Q: What surface of the target, a YkgJ family cysteine cluster protein, does this 93-residue minibinder cover?

Target: MENRWYQAGLSFSCTRCGNCCTGSPGTVFVSPPEIKKLATAVELDADAFIQVYTRTLQDGATSLRERSDGSCALYDPQKGCTVYGARPRQCQTFPFWRKVVASETAWDREARQCPGMNRGSIRPAHEIEQTSANDGTLSSARAKETRFNPPSAGRPPR

Starting binder: MSERASRRESREFFAEFVVGIFPPDPRSLEVLREFLARPPDEPEELVEEAFASPRDRRKYARFLLRVLDVYELEAENPELKRYLERIVASPER

Modelled complex:
């Protein structure tokens, strides 16, 4: 990737606006270690956390559960993300997902939804490339088998 | 015959409700809502019978509070929520 459109870097500083918890991707992948960390953050055993806060996808991957309005079950309208310090990799890496940084157009589209984009310190292009290469938007099973050809059809349905 | 009226059957129904209603399908959620709309006559005794120790009671009370939150049942069950919060806050001794 010698001629990246983000060669000068991109800036981001989370404002905790909640848009990625309420209007962003419909699937938030969580691995078993991430489930343990999240369960500790909400003071539950891992099995109890799985029962309350997760759902199993058709391919066997695990996603966080949504409330009836589509928002993440761990998001509170008054407090924001209640597990911000224990967020899964997918939530930690936003907006530097492969599909968001794929083009200036994709970046600008997401920036309409996220007031933290184009604010704060500049992230150098090499860090953006490293982050997007392992952004948490692929299931653990697919991530292990996909070396440099990630699914082009996008994320699993919600 | 209303088997829900017997004390033993109410205890078994409560235990099944707490332990067995976790698939997020509409039927499980409707059973949860119906049960919470008609709390058992003596909920404290059922909690004590369903949970073997104070530590187990606090653990399950914390779990139930998360169920009420995620399934959006807190507003319909303010007394149960307060009761469960008291159990979670109780001393370990």
């Amino acid at each position: 990737m010698e001629n990246r459109w983000y060669q000068a870097g991109l800036s981001f500083s989370c404002t905790r606006c909640g848009n990625c918890c309420t209007g962003s991707p419909g699937t938030v992948f969580v691995s078993p270690p991430e489930i343990k960390k999240l369960a500790t953050a909400v003071e539950l055993d891992a099995d109890a956390f799985i029962q309350v806060y997760t759902r199993t996808l058709q391919d066997g991957a695990t996603s966080l559960r949504e409330r009836s309005d589509g928002s993440c079950a761990l998001y509170d309208p008054q407090k924001g993300c209640t597990v911000y310090g224990a967020r899964p990799r997918q939530c930690q890496t936003f907006p530097f997902w492969r599909k968001v940084v794929a083009s200036e157009t994709a970046w600008d589209r997401e920036a309409r939804q996220c007031p933290g984009m184009n604010r704060g310190s500049i992230r150098p292009a090499h860090e953006i490339e490293q982050t997007s290469a392992n952004d948490g938007t692929l299931s653990s099973a697919r991530a292990k088998e996909t070396r440099f050809n990630p699914p082009s059809a996008g994320r699993p349905p919600r | 015959m209303s088997e829900r009226a017997s004390r033993r059957e109410s205890r078994e129904f409560f235990a099944e409700f707490v332990v067995g209603i976790f698939p997020p399908d509409p039927r499980s959620l409707e059973v949860l809502r119906e049960f919470l709309a008609r709390p058992p006559d003596e909920p404290e005794e059922l909690v004590e019978e369903a949970f073997a120790s104070p530590r187990d009671r606090r653990k399950y009370a914390r779990f139930l509070l998360r169920v009420l939150d995620v399934y959006e049942l807190e507003a319909e069950n303010p007394e149960l929520k307060r009761y469960l919060e008291r159990i979670v806050a109780s001393p370990e001794r």

A: It covers a largely hydrophobic patch: V42, A48, V52 and Y53 in the target's helices, and L44 and A73 in its loops. Polar target residues, including E43, D45, Q51, R67 and S68, lie alongside. The binder's fourth helix makes most of the contacts. None of these binders has been made or assayed; structures and outcomes alike are computed.

Q: In the binder, loop residue F22 grazes target Q51. On helix 4, V67 grazes target V52, while R66 hydrogen-bonds to the backbone of target V42 and rests against V42, L44 and Y53. Would F22->R, R66->T and V67->M disrupt binding?

A: Yes, predicted binding weakens, and no reliable pose emerges. Threonine may be too short to cover arginine's patch, though any of the substitutions could be responsible.

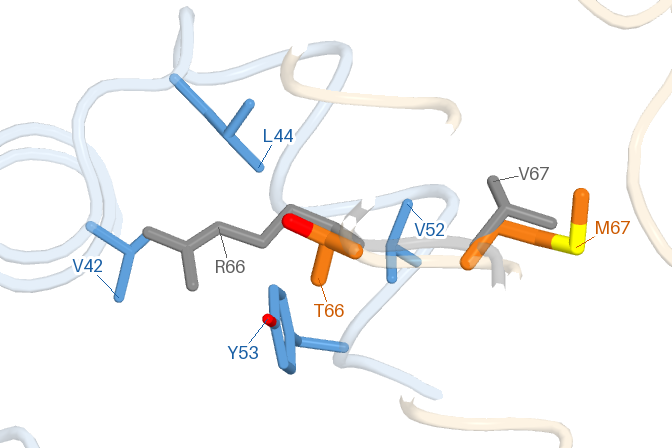
R66->T and V67->M near target V42, L44, V52 and Y53, with old side chains gray, new ones orange and target residues blue. Only one of the repeated predictions is pictured each time, with dashes for its possible hydrogen bonds; the description keeps to bonds found in a majority of the models.

Q: On helix 4, F63 lies against target A48 and V52, and D69 makes a salt bridge and a backbone hydrogen bond with target R67. Which direction does binding move with F63->W and D69->Q?

A: Sharply downward in the prediction, leaving the binder's placement uncertain. Glutamine lacks the charge for that bridge, and tryptophan may crowd its neighbors.

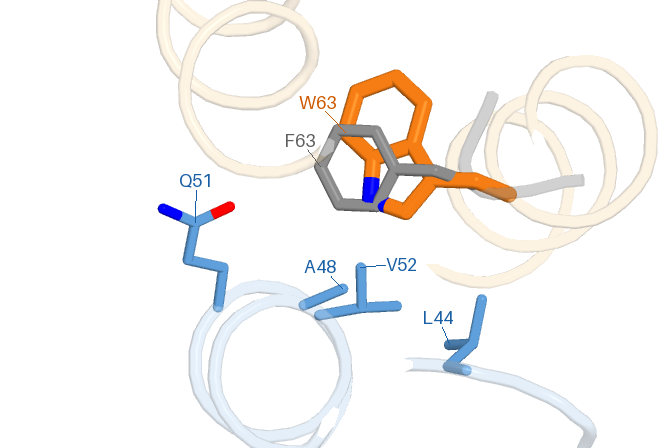
F63->W near target L44, A48, Q51 and V52.

Q: On the same helix, R62 leans on target E43 and forms a salt bridge with it, while V70 nestles against target V52, Y53 and A73. Are R62->L and V70->S bad news for binding?

A: Yes, very bad news computationally, with no dependable pose. The mutant probably loses both a charge pair and a hydrophobic contact.

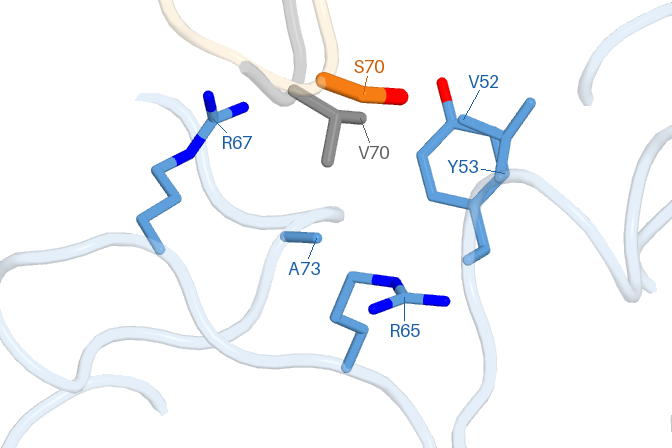
V70->S near target V52, Y53 and A73.

Q: Binder loop residue P24 has no steady target contact, whereas R66 covers target V42, L44 and Y53. True or false: a mutant with P24->A and R66->H would outperform the starting design.

A: True, it is predicted to bind better, and it becomes the working design. H66 keeps the packing and the bond to target V42's backbone, and adds a hydrogen bond to target Y53. A compact ring with polar nitrogens plausibly suits this spot. A24 makes no steady contact, but may also contribute.

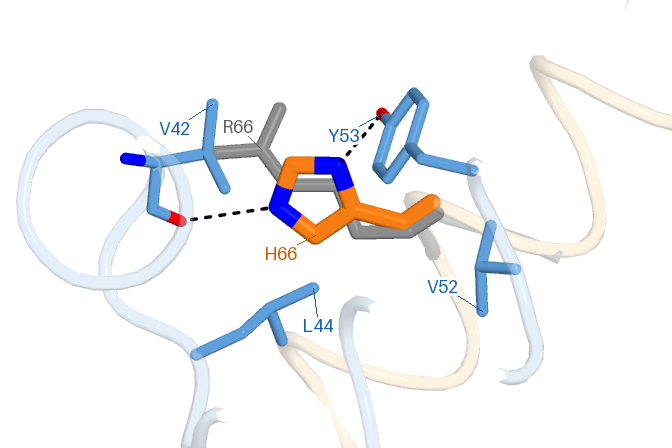
R66->H near target V42, L44 and Y53.

Q: In the binder's loops, I21 brushes target Q51, and E72 hydrogen-bonds to the backbone and side chain of target S68. V70 sits on the hydrophobic patch. Is binding impaired by I21->A, V70->T and E72->D?

A: Yes, predicted binding is severely impaired, and the pose is unresolved. Threonine puts a hydroxyl against nonpolar groups, and the shorter aspartate may not reach target S68.

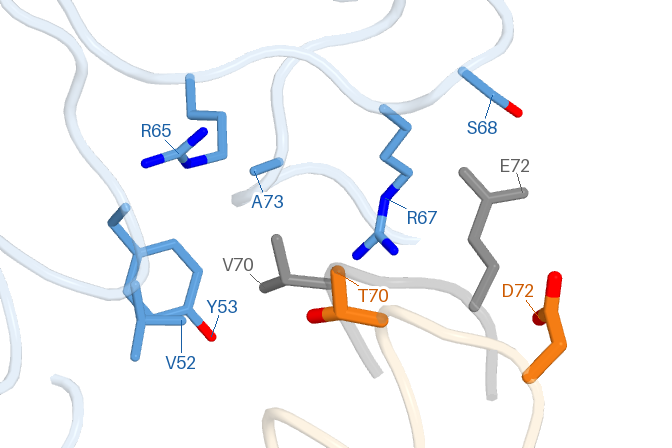
V70->T and E72->D near target V52, Y53, S68 and A73.

Q: K59, on helix 4, forms a salt bridge with target D45, as R62 does with target E43. Would K59->R and R62->Y disrupt binding?

A: Yes, modelled binding falls steeply, with no trustworthy pose. Position 59 keeps its charge, so the charge lost at 62 is a natural suspect, although arginine's different shape could matter too.

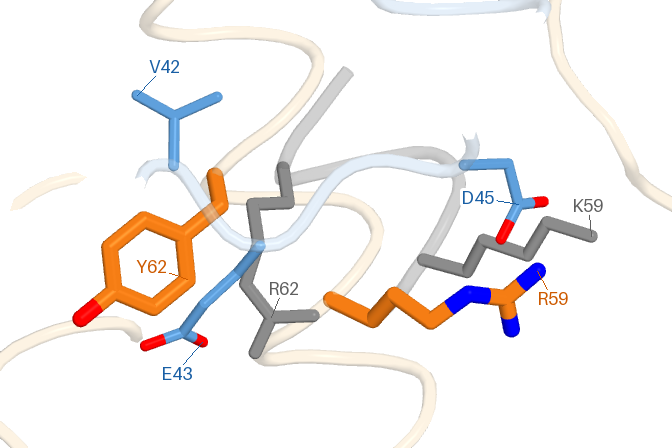
R62->Y and K59->R near target V42, E43 and D45.

Q: With R62 paired to target E43 and V70 against target V52, Y53 and A73, which direction does binding move with R62->Y and V70->F?

A: Far downward, by prediction, and the binder has no convincing placement. Phenylalanine may be too bulky for valine's space, but the tyrosine could also explain the loss.

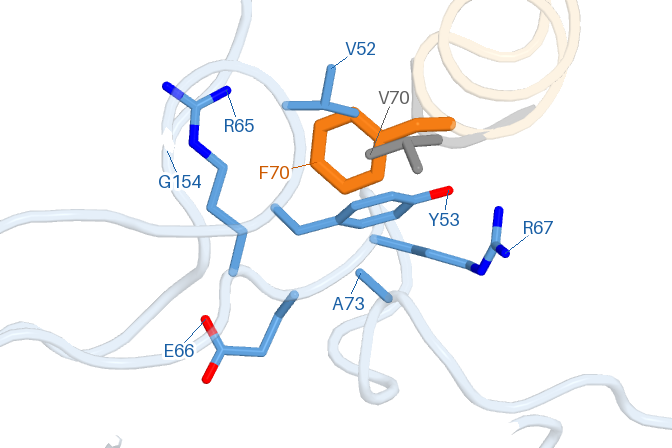
V70->F near target V52, Y53 and A73.

Q: K59 pairs with target D45, H66 bonds to target V42 and Y53, and E72 to target S68. Are K59->L, H66->Y and E72->Q bad news?

A: Yes, expected binding is much weaker, and the pose is uncertain. Leucine cannot form a salt bridge, and tyrosine probably cannot reproduce histidine's hydrogen-bond geometry.

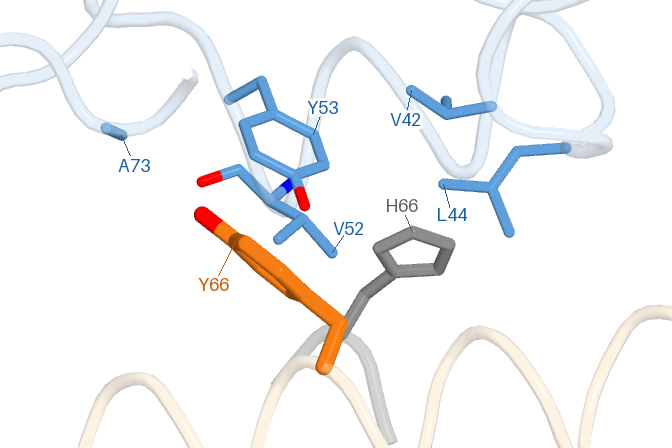
H66->Y near target V42, L44 and Y53.

Q: Binder loop residue P23 rests on target Q51, and H66 on target V42, L44 and Y53. True or false: P23->G with H66->R would outperform the working design.

A: False, it is predicted to underperform, without a clear pose. Restoring arginine likely forfeits the hydrogen bond to target Y53, and glycine may loosen the loop.

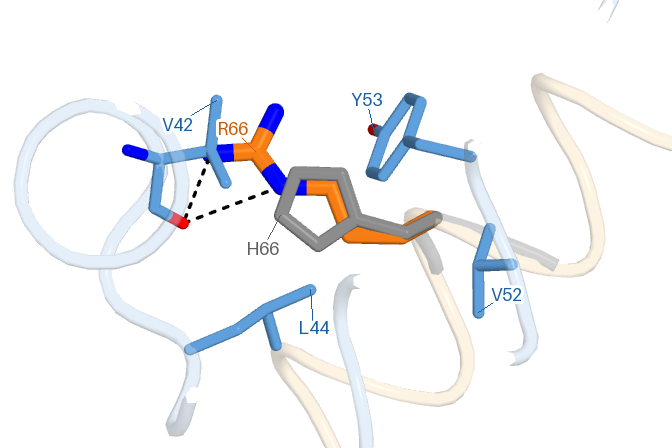
H66->R near target V42, L44 and Y53.

Q: P43 and V47, in the binder's third helix, have no steady target contact. Y71, on helix 4, skims target Q51, V52 and R65. Is binding impaired by P43->V, V47->A and Y71->F?

A: Not at all; predicted binding is enhanced, and all three join the working design. F71 settles against target V52 and R65, perhaps because shedding the hydroxyl lets the ring sit closer. Binder V43 and A47 make no lasting contact, though they could help indirectly.

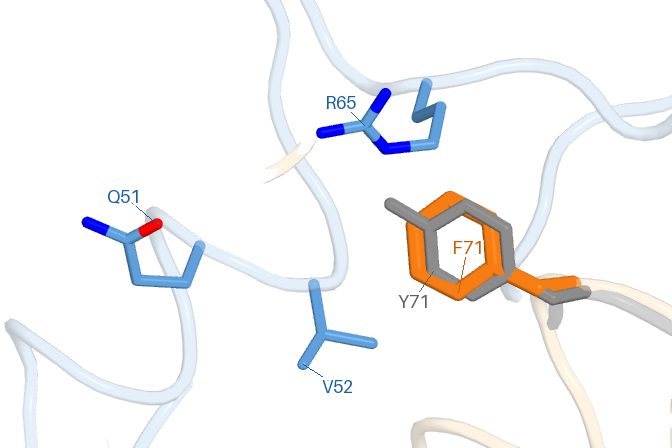
Y71->F near target Q51, V52 and R65.

Q: In the binder's loops, F22 grazes target Q51 and P54 has no steady target partner. Would F22->I and P54->Q disrupt binding?

A: No, they enhance modelled binding, and both are kept. Neither new residue steadily touches the target, but binder A24 gains a backbone hydrogen bond to target Q51, suggesting a small loop adjustment.

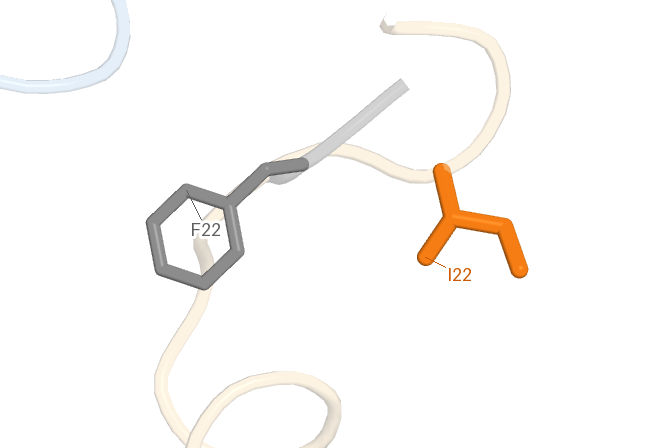
F22->I, with no target residue close enough to draw.

Q: In the working design, R62 now hydrogen-bonds to the backbone of target E43, and F63 still meets target A48 and V52. Which direction does binding move with R62->F and F63->W?

A: Downward, in the prediction. F62 lies against target E43 without the hydrogen bond, while W63 reaches target L44 as well as A48 and V52. The extra packing apparently does not repay the lost polar interaction.

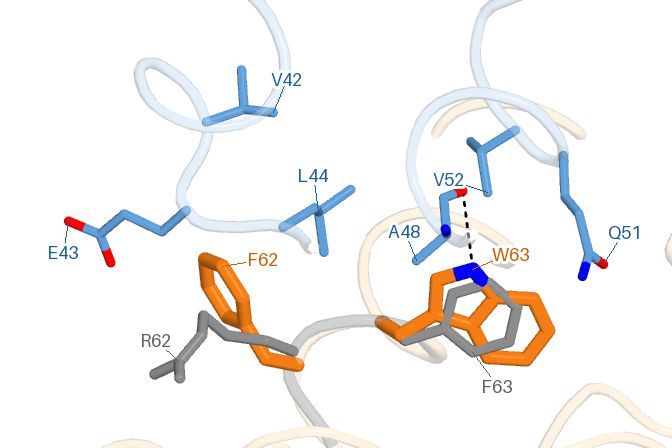
F63->W and R62->F near target E43, L44, A48 and V52.

Q: K59 pairs with target D45, and F71 presses against target V52 and R65. Are K59->L and F71->R bad news?

A: Yes, computed binding drops greatly. L59 only brushes target E43, R71 only brushes target Q51, and binder A24 loses its bond to Q51. Losing both the salt bridge and the ring's packing is the likely cause.

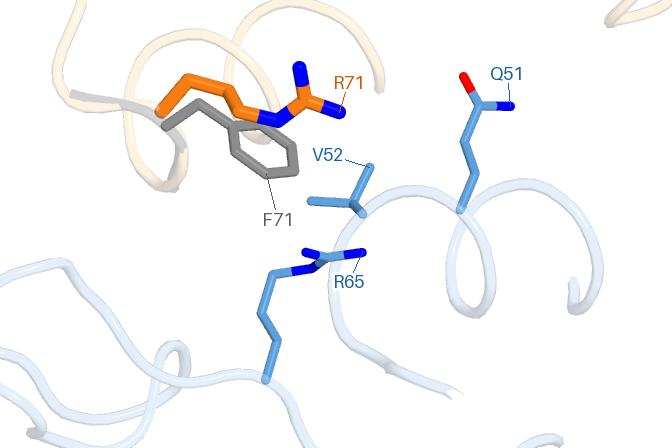
F71->R near target Q51, V52 and R65.

Q: K59, R62 and E72 make polar contacts with target D45, E43 and S68, respectively. True or false: K59->A, R62->L and E72->N together would outperform the working design.

A: False, the mutant is predicted to fall far short. The pose shifts: A59 and N72 have no steady contact, and L62 skims target R67, D76 and P77. The original polar contacts may help hold the helix in register.

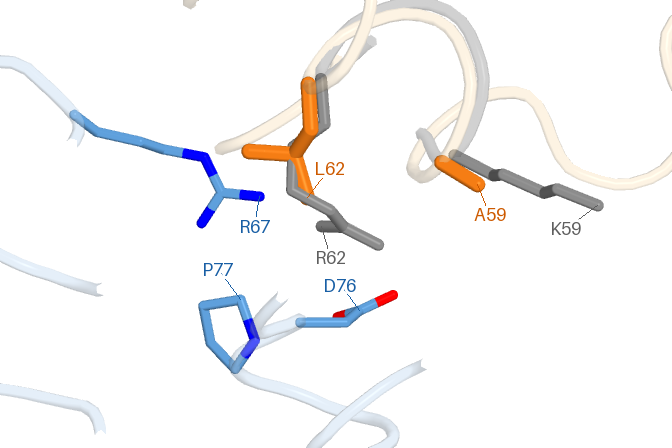
R62->L and K59->A, shown with target R67, D76 and P77.

Q: Neither F17, in binder helix 1, nor F51, in helix 3, steadily touches the target. Is binding impaired by F17->Y and F51->M?

A: Yes, predicted binding is impaired. The new residues make no steady target contact either, so the contacts do not explain it.

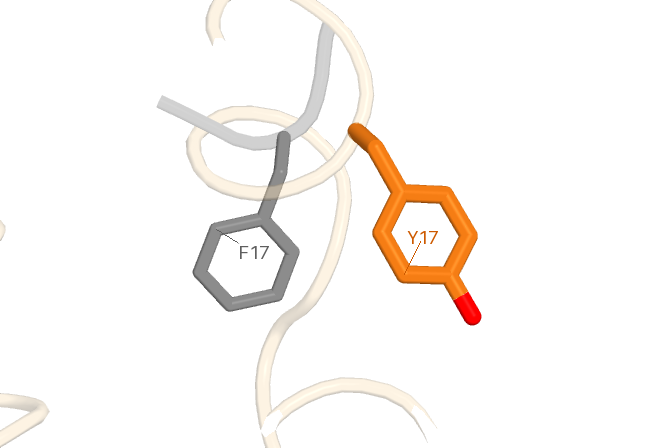
F17->Y, with no target residue close enough to draw.

Q: R62 bonds to target E43's backbone, and F63 covers target A48 and V52. Would R62->H and F63->H disrupt binding?

A: Yes, heavily, according to the prediction, and no pose is reliable. Histidine may be too short at 62 and too polar at 63.

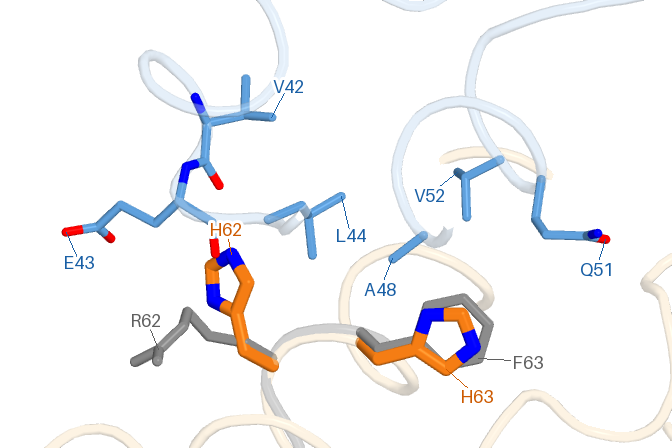
F63->H and R62->H near target E43, A48 and V52.

Q: F63 meets target A48 and V52, and V70 meets target V52, Y53 and A73. Which direction does binding move with F63->L and V70->T?

A: Steeply downward, as modelled. L63 rests on target L44 instead, and T70 retains only target V52. Poorer coverage of the hydrophobic patch probably accounts for the drop.

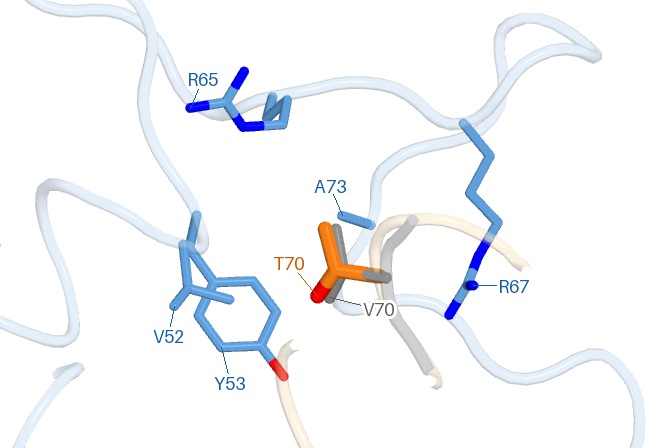
V70->T near target V52, Y53 and A73.

Q: A24 has its backbone bond to target Q51, H66 bonds to target V42 and Y53, and V70 sits against target V52, Y53 and A73. Are A24->T, H66->L and V70->L bad news?

A: Yes, predicted binding is far weaker, with no settled pose. Leucine's side chain cannot make histidine's hydrogen bonds, and may fit poorly in valine's place.

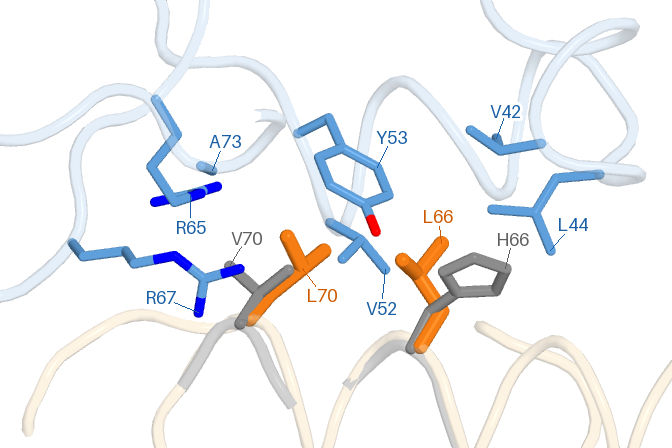
V70->L and H66->L near target V42, L44, V52, Y53 and A73.

Q: Which design comes out best overall?

A: The one carrying F22->I, P24->A, P43->V, V47->A, P54->Q, R66->H and Y71->F. It is predicted to bind far better than the start, with a confidently modelled interface.

Its sequence: MSERASRRESREFFAEFVVGIIPADPRSLEVLREFLARPPDEVEELAEEAFASQRDRRKYARFLLHVLDVFELEAENPELKRYLERIVASPER

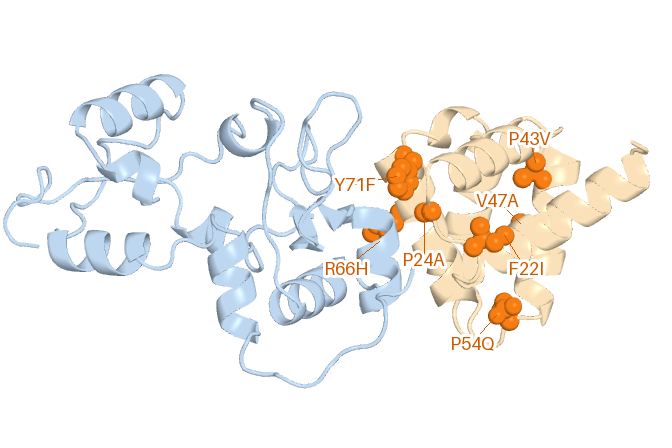
The whole final complex, with the target pale blue, the binder pale orange and side chains that differ from the start as orange spheres.

Q: What does this target want from a binder?

A: The predictions favor a helix with closely fitted hydrophobic side chains: F63 on target A48 and V52, compact V70 on target V52, Y53 and A73, and F71 on target V52 and R65. At 66 they favor histidine, which both packs and hydrogen-bonds with target V42 and Y53.

Around that center, they favor positive K59 and R62 facing target D45 and E43, acidic D69 and E72 facing target R67 and S68, and a loop that lets A24 make its backbone bond to target Q51.

They disfavor stripping those charges, making 63 or 71 polar, and making 70 larger or more polar. Because every mutant combines substitutions, each single-position preference remains an inference.